# Reviewing a nanobody against a Flavobacteriales helix-turn-helix protein

The surface covered by this nanobody centred on an exposed strand edge of a helix-turn-helix type 11 domain-containing protein from Flavobacteriales. It offered free backbone groups and nonpolar side chains, with charges in between and around them.

Target sequence: MKTTSYLAHESVKPHKERVHTKIIRGLRKIKKGTFEDIANACGLKDQQVWKRLSELKRQDKIIEDGIRICDDSGRPRTIWKIID

Starting nanobody: EVQLQASGGGFVQPGGSLRLSCAASGYFSSVYGVGWFRQAPGKEREFVSAINLKKPGATYYADSVKGRFTISRDNSKNTVYLQMNSLRAEDTATYYCAPNVKEGGRLTLDFSDYWGQGTQVTVSS

Structure prediction before any mutation:
């Protein structure tokens, strides 16, 4: 049985649009969080998430809801939530 | 509950020093973190420094101020200080202090986007 040439129909959408959808679903589950929290909620790596958040903000899908200071690096992390 | 008031701003020449104060009214013991932030006209808000009052030696600095600014606490006065040395023109901003936002059972240093009134620091020759 060989039929593999047409199995990629769902992959026609750009990769980052699929990642955006996963991020929105993940963020809805946790209500708010840093990019690390979101990545954990989505089952994605941190690097797959953090650049996509600025894109979603420009699309008015998410908004900043404060800052977390990371204990290990001392660097600020944006806390994100969905715009409803 | 806890209100924090920033003060101590002023005019200073490049290379000068200022000490800002962040004083609390009310129960300071309910605050485990204090953060300093700044904003210049037309620029984004910027993290400056933070202290975790529940962890000895837990102080944090933005790279732009590290080595020049020192955050500290006076346990007897419910006050956190920001000592600013070697001031530069780019340090000119309104400075704000804010308490941590309580997050359930977590002890992370989370701060809201609202900082109350600030104190103006102007570094100019």
């Amino acid at each position: 049985m060989k039929t593999t040439s047409y199995l990629a129909h769902e992959s026609v959408k750009p990769h980052k649009e699929r990642v955006h959808t996963k991020i929105i679903r993940g963020l809805r589950k946790i209500k708010k969080g840093t990019f690390e929290d979101i990545a954990n909620a989505c089952g994605l790596k941190d690097q797959q998430v953090w650049k996509r958040l600025s894109e979603l903000k420009r699309q008015d899908k998410i908004i900043e809801d404060g800052i977390r200071i990371c204990d290990d690096s001392g660097r600020p992390r944006t806390i994100w939530k969905i715009i409803d | 509950e806890v209100q924090l008031q920033a003060s101590g701003g002023g005019f200073v020449q490049p290379g000068g020093s200022l000490r800002l104060s962040c004083a609390a009214s009310g129960y300071f013991s309910s605050v485990y973190g204090v953060g300093w932030f700044r904003q210049a006209p037309g620029k984004e808000r910027e993290f400056v420094s933070a202290i975790n009052l529940k962890k000895p030696g837990a102080t944090y600095y933005a790279d732009s101020v590290k080595g020049r600014f020192t955050i500290s606490r006076d346990n007897s006065k419910n006050t956190v200080y920001l000592q600013m040395n070697s001031l530069r023109a780019e340090d000119t901003a309104t400075y704000y202090c804010a308490p941590n936002v309580k997050e359930g059972g977590r002890l992370t240093l989370d701060f809201s986007d609202y900082w109350g009134q600030g104190t103006q620091v102007t570094v100019s020759s």

Numbering is sequential along each chain, with no antibody scheme. All structures and binding changes came from computer prediction, and none was measured in the lab.

In the starting model, the binder's CDR3 loop paired with the strand carrying target Ile67, Arg68 and Ile69. Binder framework residues Phe37, Phe47 and Tyr60 covered the two isoleucines and nearby Gly74 and Pro76, while target Lys32, Arg68 and Asp71 formed salt bridges. Each mutant altered the binder and was compared with the baseline, the best design up to that point.

## 1. Lys55Glu

Following Lys55Glu, the complex was predicted to be less stable. Lys55, in CDR2, had formed a salt bridge with target Asp71. The mutant could not be placed reliably, perhaps because glutamate turned that attraction into repulsion.

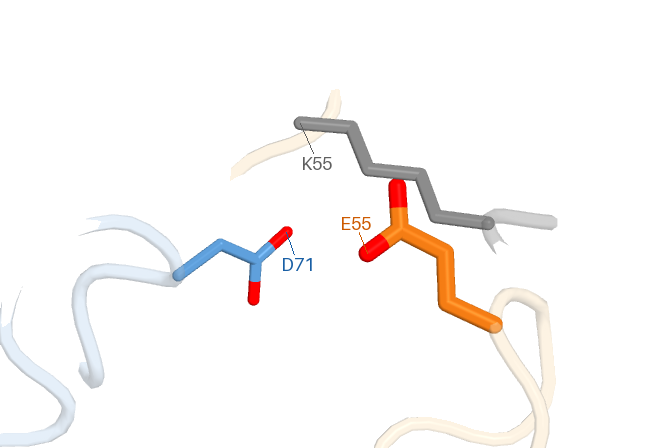
Lys55Glu near Asp71, with the old side chain gray, the new one orange and target residues blue. The close-ups each come from a single predicted structure, whose polar contacts are dashed; some don't hold up in repeat predictions, and the text doesn't count them.

## 2. Thr108Lys

The predicted effect of Thr108Lys on affinity was detrimental. Thr108, in CDR3, had rested against target Arg68. A second positive charge there may have been unwelcome, though the model gave no dependable pose to check.

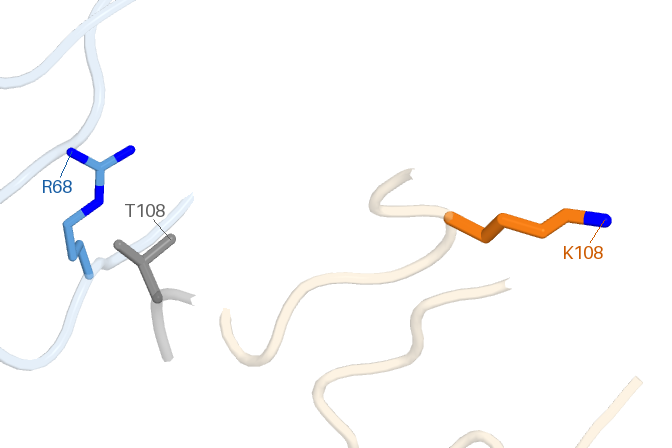
Thr108Lys near target Arg68, overlaid on the baseline pose.

## 3. Thr108Val

After Thr108Val, the binder was expected to bind more loosely, and its position became uncertain. Valine has threonine's shape without the hydroxyl. Thr108 had shown only packing against target Arg68, so the contacts did not explain the loss.

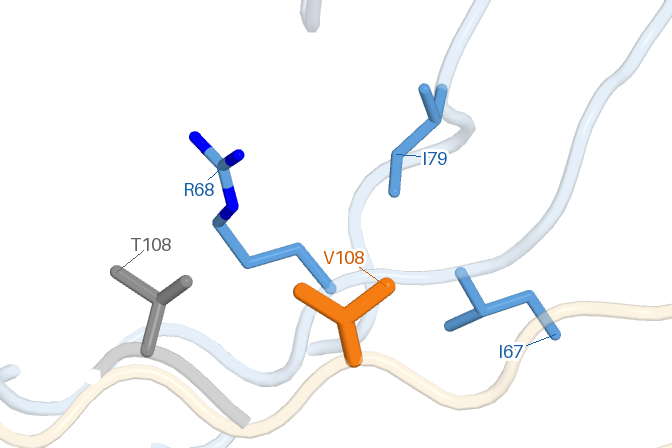
Thr108Val near target Ile67, Arg68 and Ile79, overlaid on the baseline pose.

## 4. Leu109Asp

With Leu109Asp, the modelled complex was far less stable. Leu109, in CDR3, had both packed against target Ile69 and hydrogen-bonded to it through the backbone. No credible pose remained, plausibly because a short, charged side chain suits a nonpolar patch poorly.

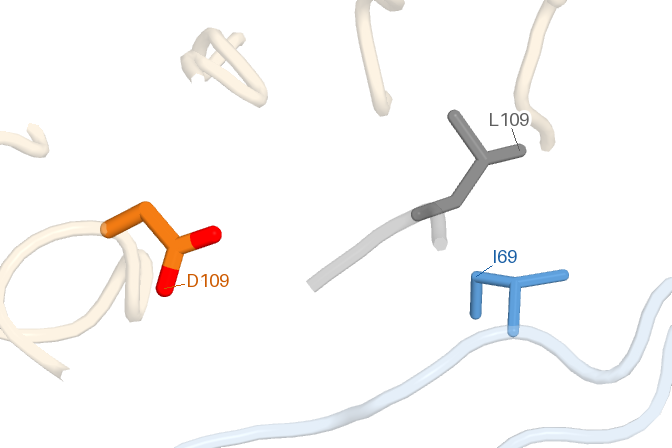
Leu109Asp near target Ile69, overlaid on the baseline pose.

## 5. Leu109His

The computed effect of Leu109His on affinity was strongly detrimental, again leaving the pose unresolved. Histidine is bulkier than aspartate but still polar, and probably could not replace leucine's hydrophobic contact with target Ile69.

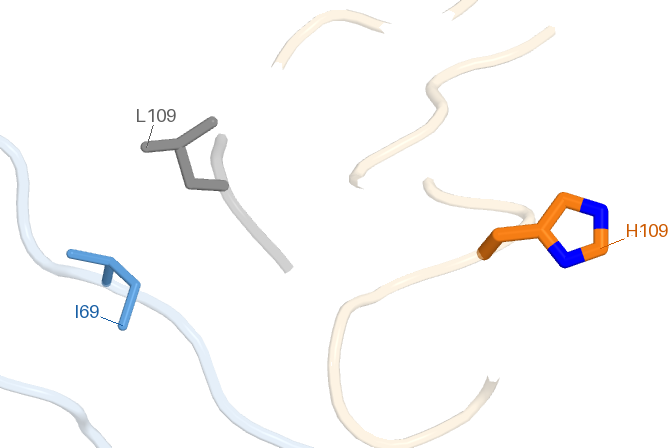
Leu109His near target Ile69, overlaid on the baseline pose.

## 6. Asp110Thr

After Asp110Thr, the binder was predicted to bind about as before. Asp110, in CDR3, had touched target Ile79 and formed a salt bridge with Arg68. Threonine instead hydrogen-bonded to target Lys32, and the pose shifted.

Binder Glu103 now paired with Arg68 and framework Glu44 with target Lys57. Phe47 moved from Ile69 to Ile67, and Tyr60 left Asp71. Gains and losses apparently cancelled, and the starting design remained the baseline.

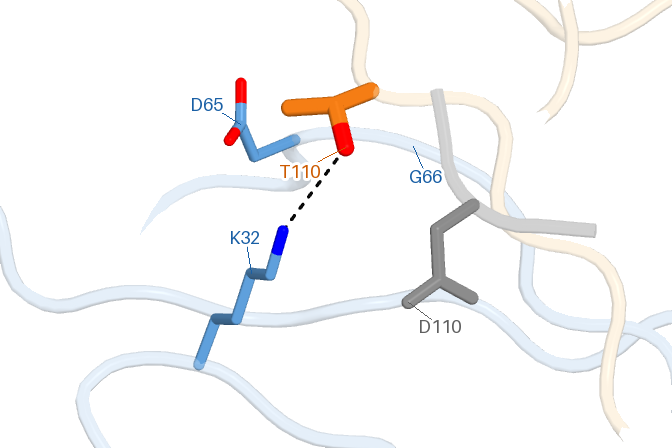
Asp110Thr near target Lys32, Asp65 and Gly66, with the old binder overlaid on the new pose.

## 7. Lys55His

Following Lys55His, the predicted complex was less stable and had no well-defined pose. Histidine is shorter than lysine and mostly uncharged. Like glutamate, it probably could not maintain the salt bridge with target Asp71.

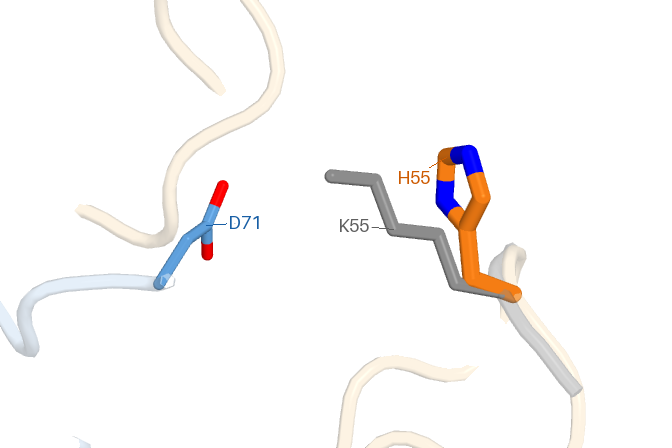
Lys55His near target Asp71, overlaid on the baseline pose.

## 8. Leu109Trp

The predicted effect of Leu109Trp on affinity was beneficial, and this mutant became the baseline. Tryptophan packed against both target Ile67 and Ile69, suggesting that the patch rewarded a broad hydrophobic surface.

The pose shifted and the strand pairing slid by two residues: position 109 now made its backbone hydrogen bond with Ile67, while binder Leu107 took over at Ile69. Binder Glu44 gained a salt bridge with target Lys57, although it also came near the like-charged Glu64. Binder Asp110 lost Arg68, and Tyr60 stopped packing against Asp71.

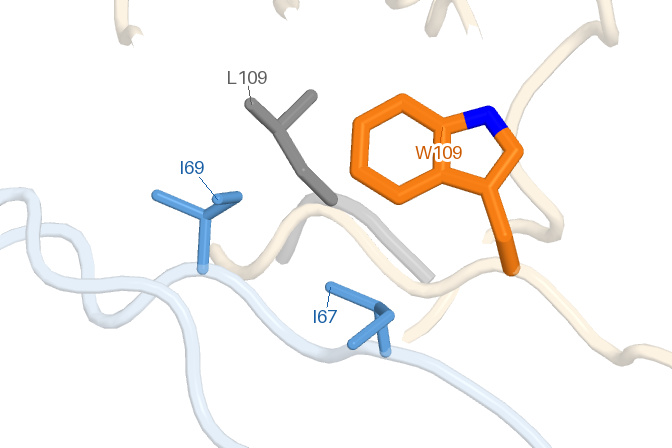
Leu109Trp near target Ile67 and Ile69, with the old binder overlaid on the new pose.

## 9. Thr108Ile

After Thr108Ile, the binder was expected to bind more loosely. In the new pose, Thr108 had only grazed target Ile67, Arg68 and Ile79. Isoleucine packed against Arg68, so the contacts gave no clear reason for the decline.

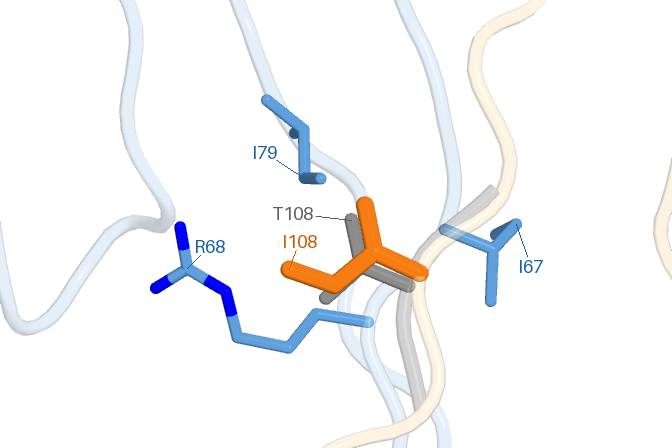
Thr108Ile near target Ile67, Arg68 and Ile79.

## 10. Phe111Asp

With Phe111Asp, the complex was computed to be far less stable, with no trustworthy pose. Phe111, in CDR3, had lain along target Glu64, Asp65, Gly66 and Ile67, making a backbone hydrogen bond with Asp65. Aspartate removed the ring and brought a negative charge toward two acidic residues, and either change could have hurt.

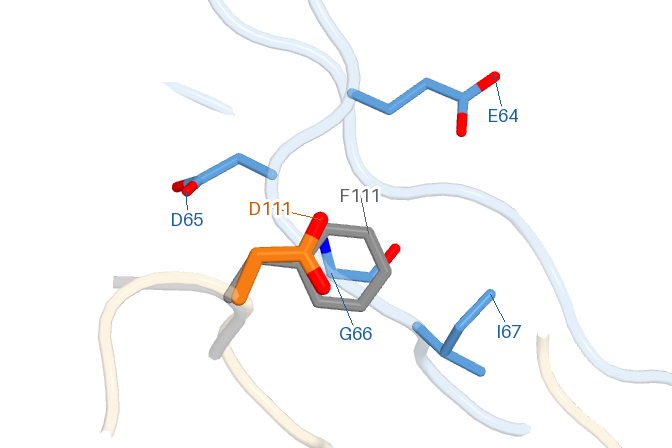
Phe111Asp near target Glu64, Asp65, Gly66 and Ile67.

## 11. Asp110Tyr

The modelled effect of Asp110Tyr on affinity was beneficial, and it joined Trp109 in the baseline. Asp110 had formed a salt bridge with target Lys32 but sat close to the like-charged Asp65. Tyrosine packed against Lys32 and Ile79. Added packing and relief from repulsion may together have outweighed the lost salt bridge.

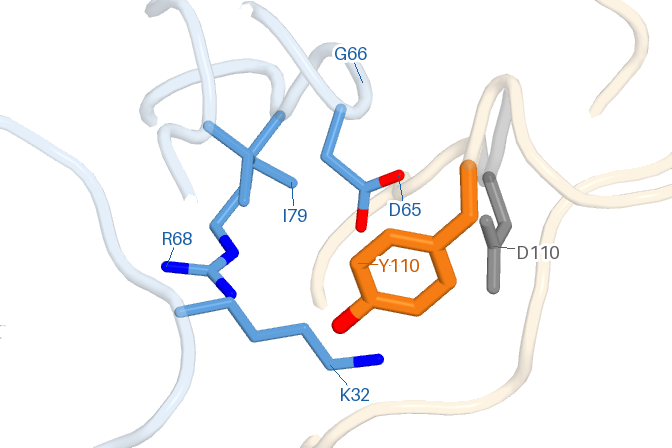
Asp110Tyr near target Lys32, Asp65, Gly66, Arg68 and Ile79.

## 12. Tyr110Thr

After Tyr110Thr, the binder was predicted to bind more loosely. Threonine merely brushed target Lys32, Asp65 and Gly66 and no longer packed against Ile79. Binder Thr108 also lost a hydrogen bond it had been making to Arg68. Being uncharged was apparently not enough at position 110.

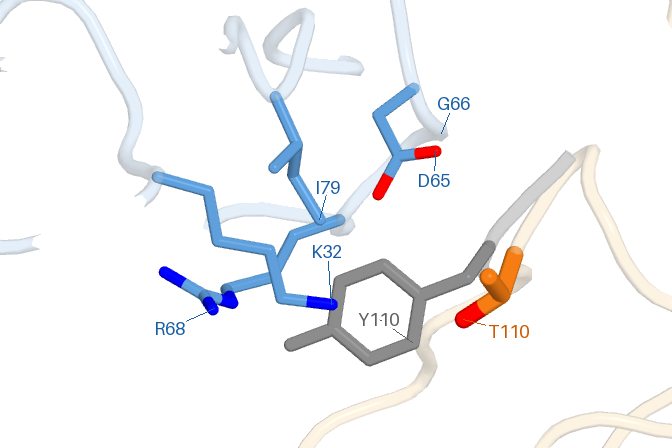
Tyr110Thr near target Lys32, Asp65, Gly66, Arg68 and Ile79.

## 13. Trp109Leu

Following the reversion Trp109Leu, the modelled complex was far less stable. Leucine kept the backbone hydrogen bond with target Ile67 but lost the packing against Ile69. Binder Phe37 and Phe111 lost their packing on Ile67, as did Phe47 on Ile69, while Ser112 gained a hydrogen bond to target Asp65. Tryptophan thus seemed to support a whole hydrophobic cluster.

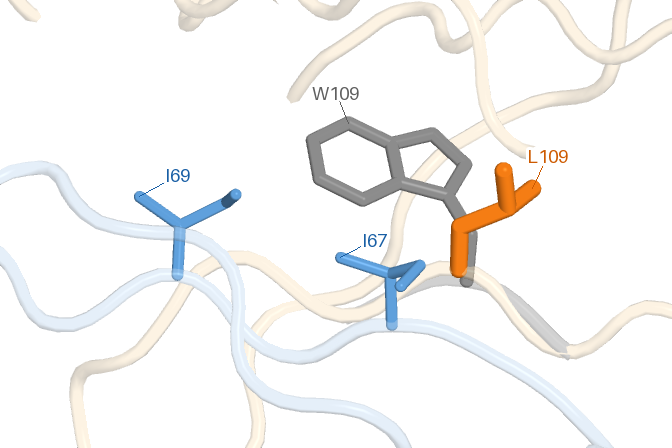
Trp109Leu near target Ile67 and Ile69.

## 14. Thr108Ile

Retested with Tyr110 present, Thr108Ile had little expected effect on affinity and was not kept. Isoleucine replaced threonine's hydrogen bond to target Arg68 with packing, and binder Glu103 lost its salt bridge to the same arginine. The contrast with mutant 9 suggested that this substitution's cost depended on its neighbours.

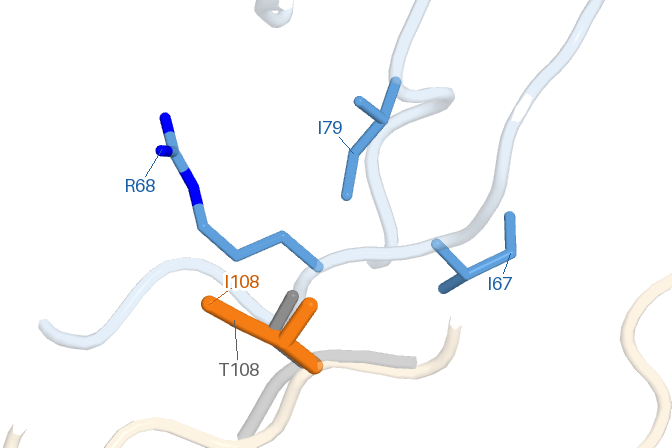
Thr108Ile near target Ile67, Arg68 and Ile79.

## 15. Leu107Thr

After Leu107Thr, the binder was predicted to bind more loosely. Threonine preserved this CDR3 position's backbone hydrogen bond with target Ile69 but lost leucine's packing against it. The side chain therefore appeared to contribute beyond the strand pairing.

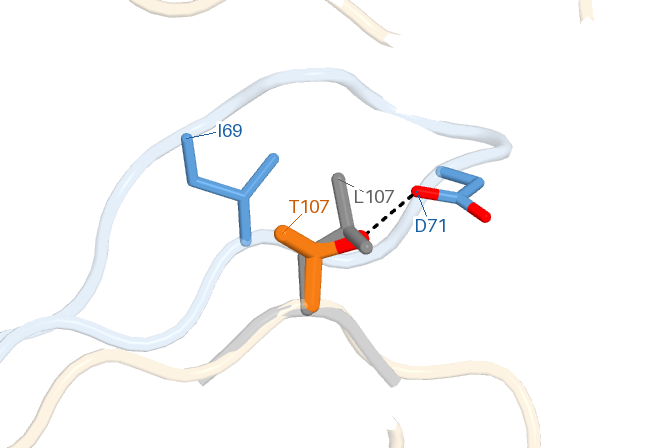
Leu107Thr near target Ile69 and Asp71.

## 16. Leu107Ser

With Leu107Ser, the predicted complex was far less stable and its arrangement uncertain. Serine offers even less nonpolar surface than threonine to target Ile69 and favors strands less, either of which could explain the steeper decline.

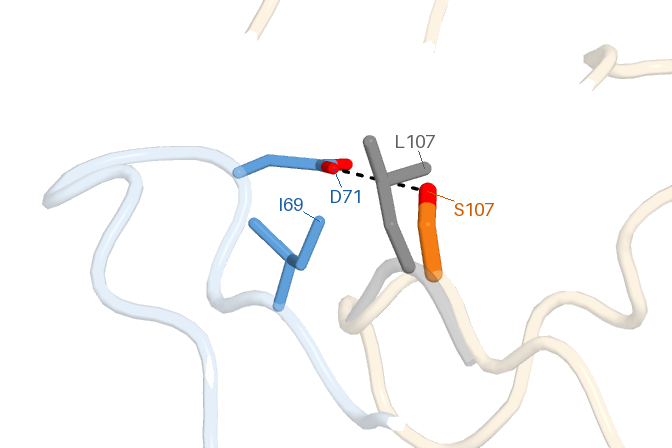
Leu107Ser near target Ile69 and Asp71.

## 17. Tyr110Val

The computed effect of Tyr110Val on affinity was detrimental. Like threonine, valine made only glancing contact with target Lys32, Asp65 and Gly66. Whether polar or nonpolar, these short side chains seemed unable to match tyrosine's reach to Lys32 and Ile79.

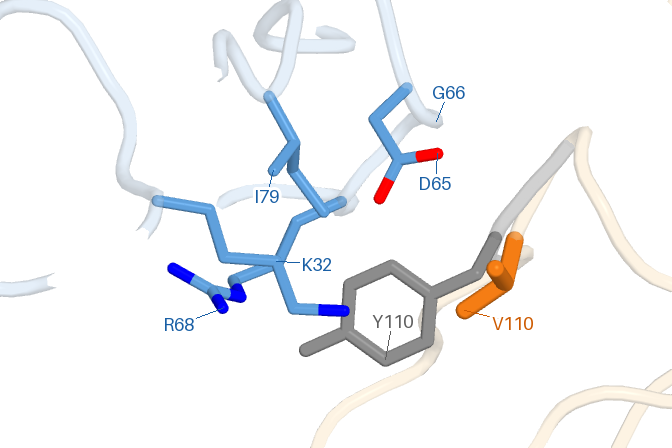
Tyr110Val near target Lys32, Asp65, Gly66, Arg68 and Ile79.

## The final design and what the target wanted

The best design was mutant 11, carrying Leu109Trp + Asp110Tyr. Its predicted binding was far better than the starting design's, although confidence in the modelled interface was only moderate.

Final nanobody: EVQLQASGGGFVQPGGSLRLSCAASGYFSSVYGVGWFRQAPGKEREFVSAINLKKPGATYYADSVKGRFTISRDNSKNTVYLQMNSLRAEDTATYYCAPNVKEGGRLTWYFSDYWGQGTQVTVSS

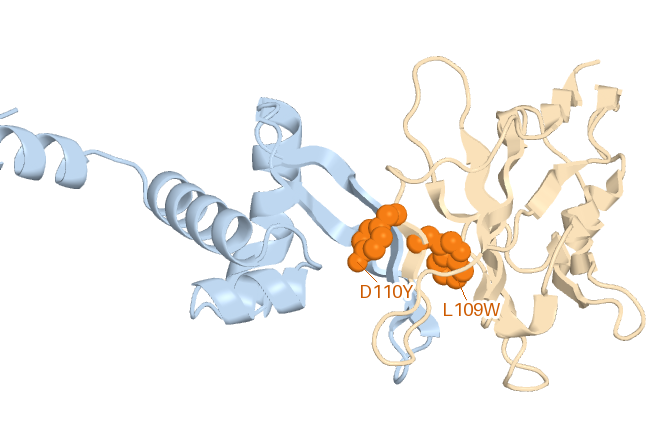
The final complex, with the target pale blue, the binder pale orange and the substituted side chains as orange spheres.

The predictions favored a CDR3 that paired with the target strand, with binder positions 107, 109 and 111 hydrogen-bonding to the backbone of Ile69, Ile67 and Asp65 respectively. Each did best with a large hydrophobic side chain: leucine at 107, tryptophan at 109 and phenylalanine at 111. Framework Phe37, Phe47 and Tyr60, never varied, completed the cover over the two isoleucines.

On the strand's other face, the models preferred tyrosine at binder position 110, against target Lys32 and Ile79, and nothing tried improved on Thr108 beside Arg68. Binder Glu44 and Glu103 supplied untested salt bridges to Lys57 and Arg68. Lys55 mattered in the starting pose, but its bridge to Asp71 was absent from the final one.

The predictions argued against small polar residues at 107, aspartate, histidine or a return to leucine at 109, short side chains at 110, and aspartate at 111 beside the target's acidic Glu64 and Asp65.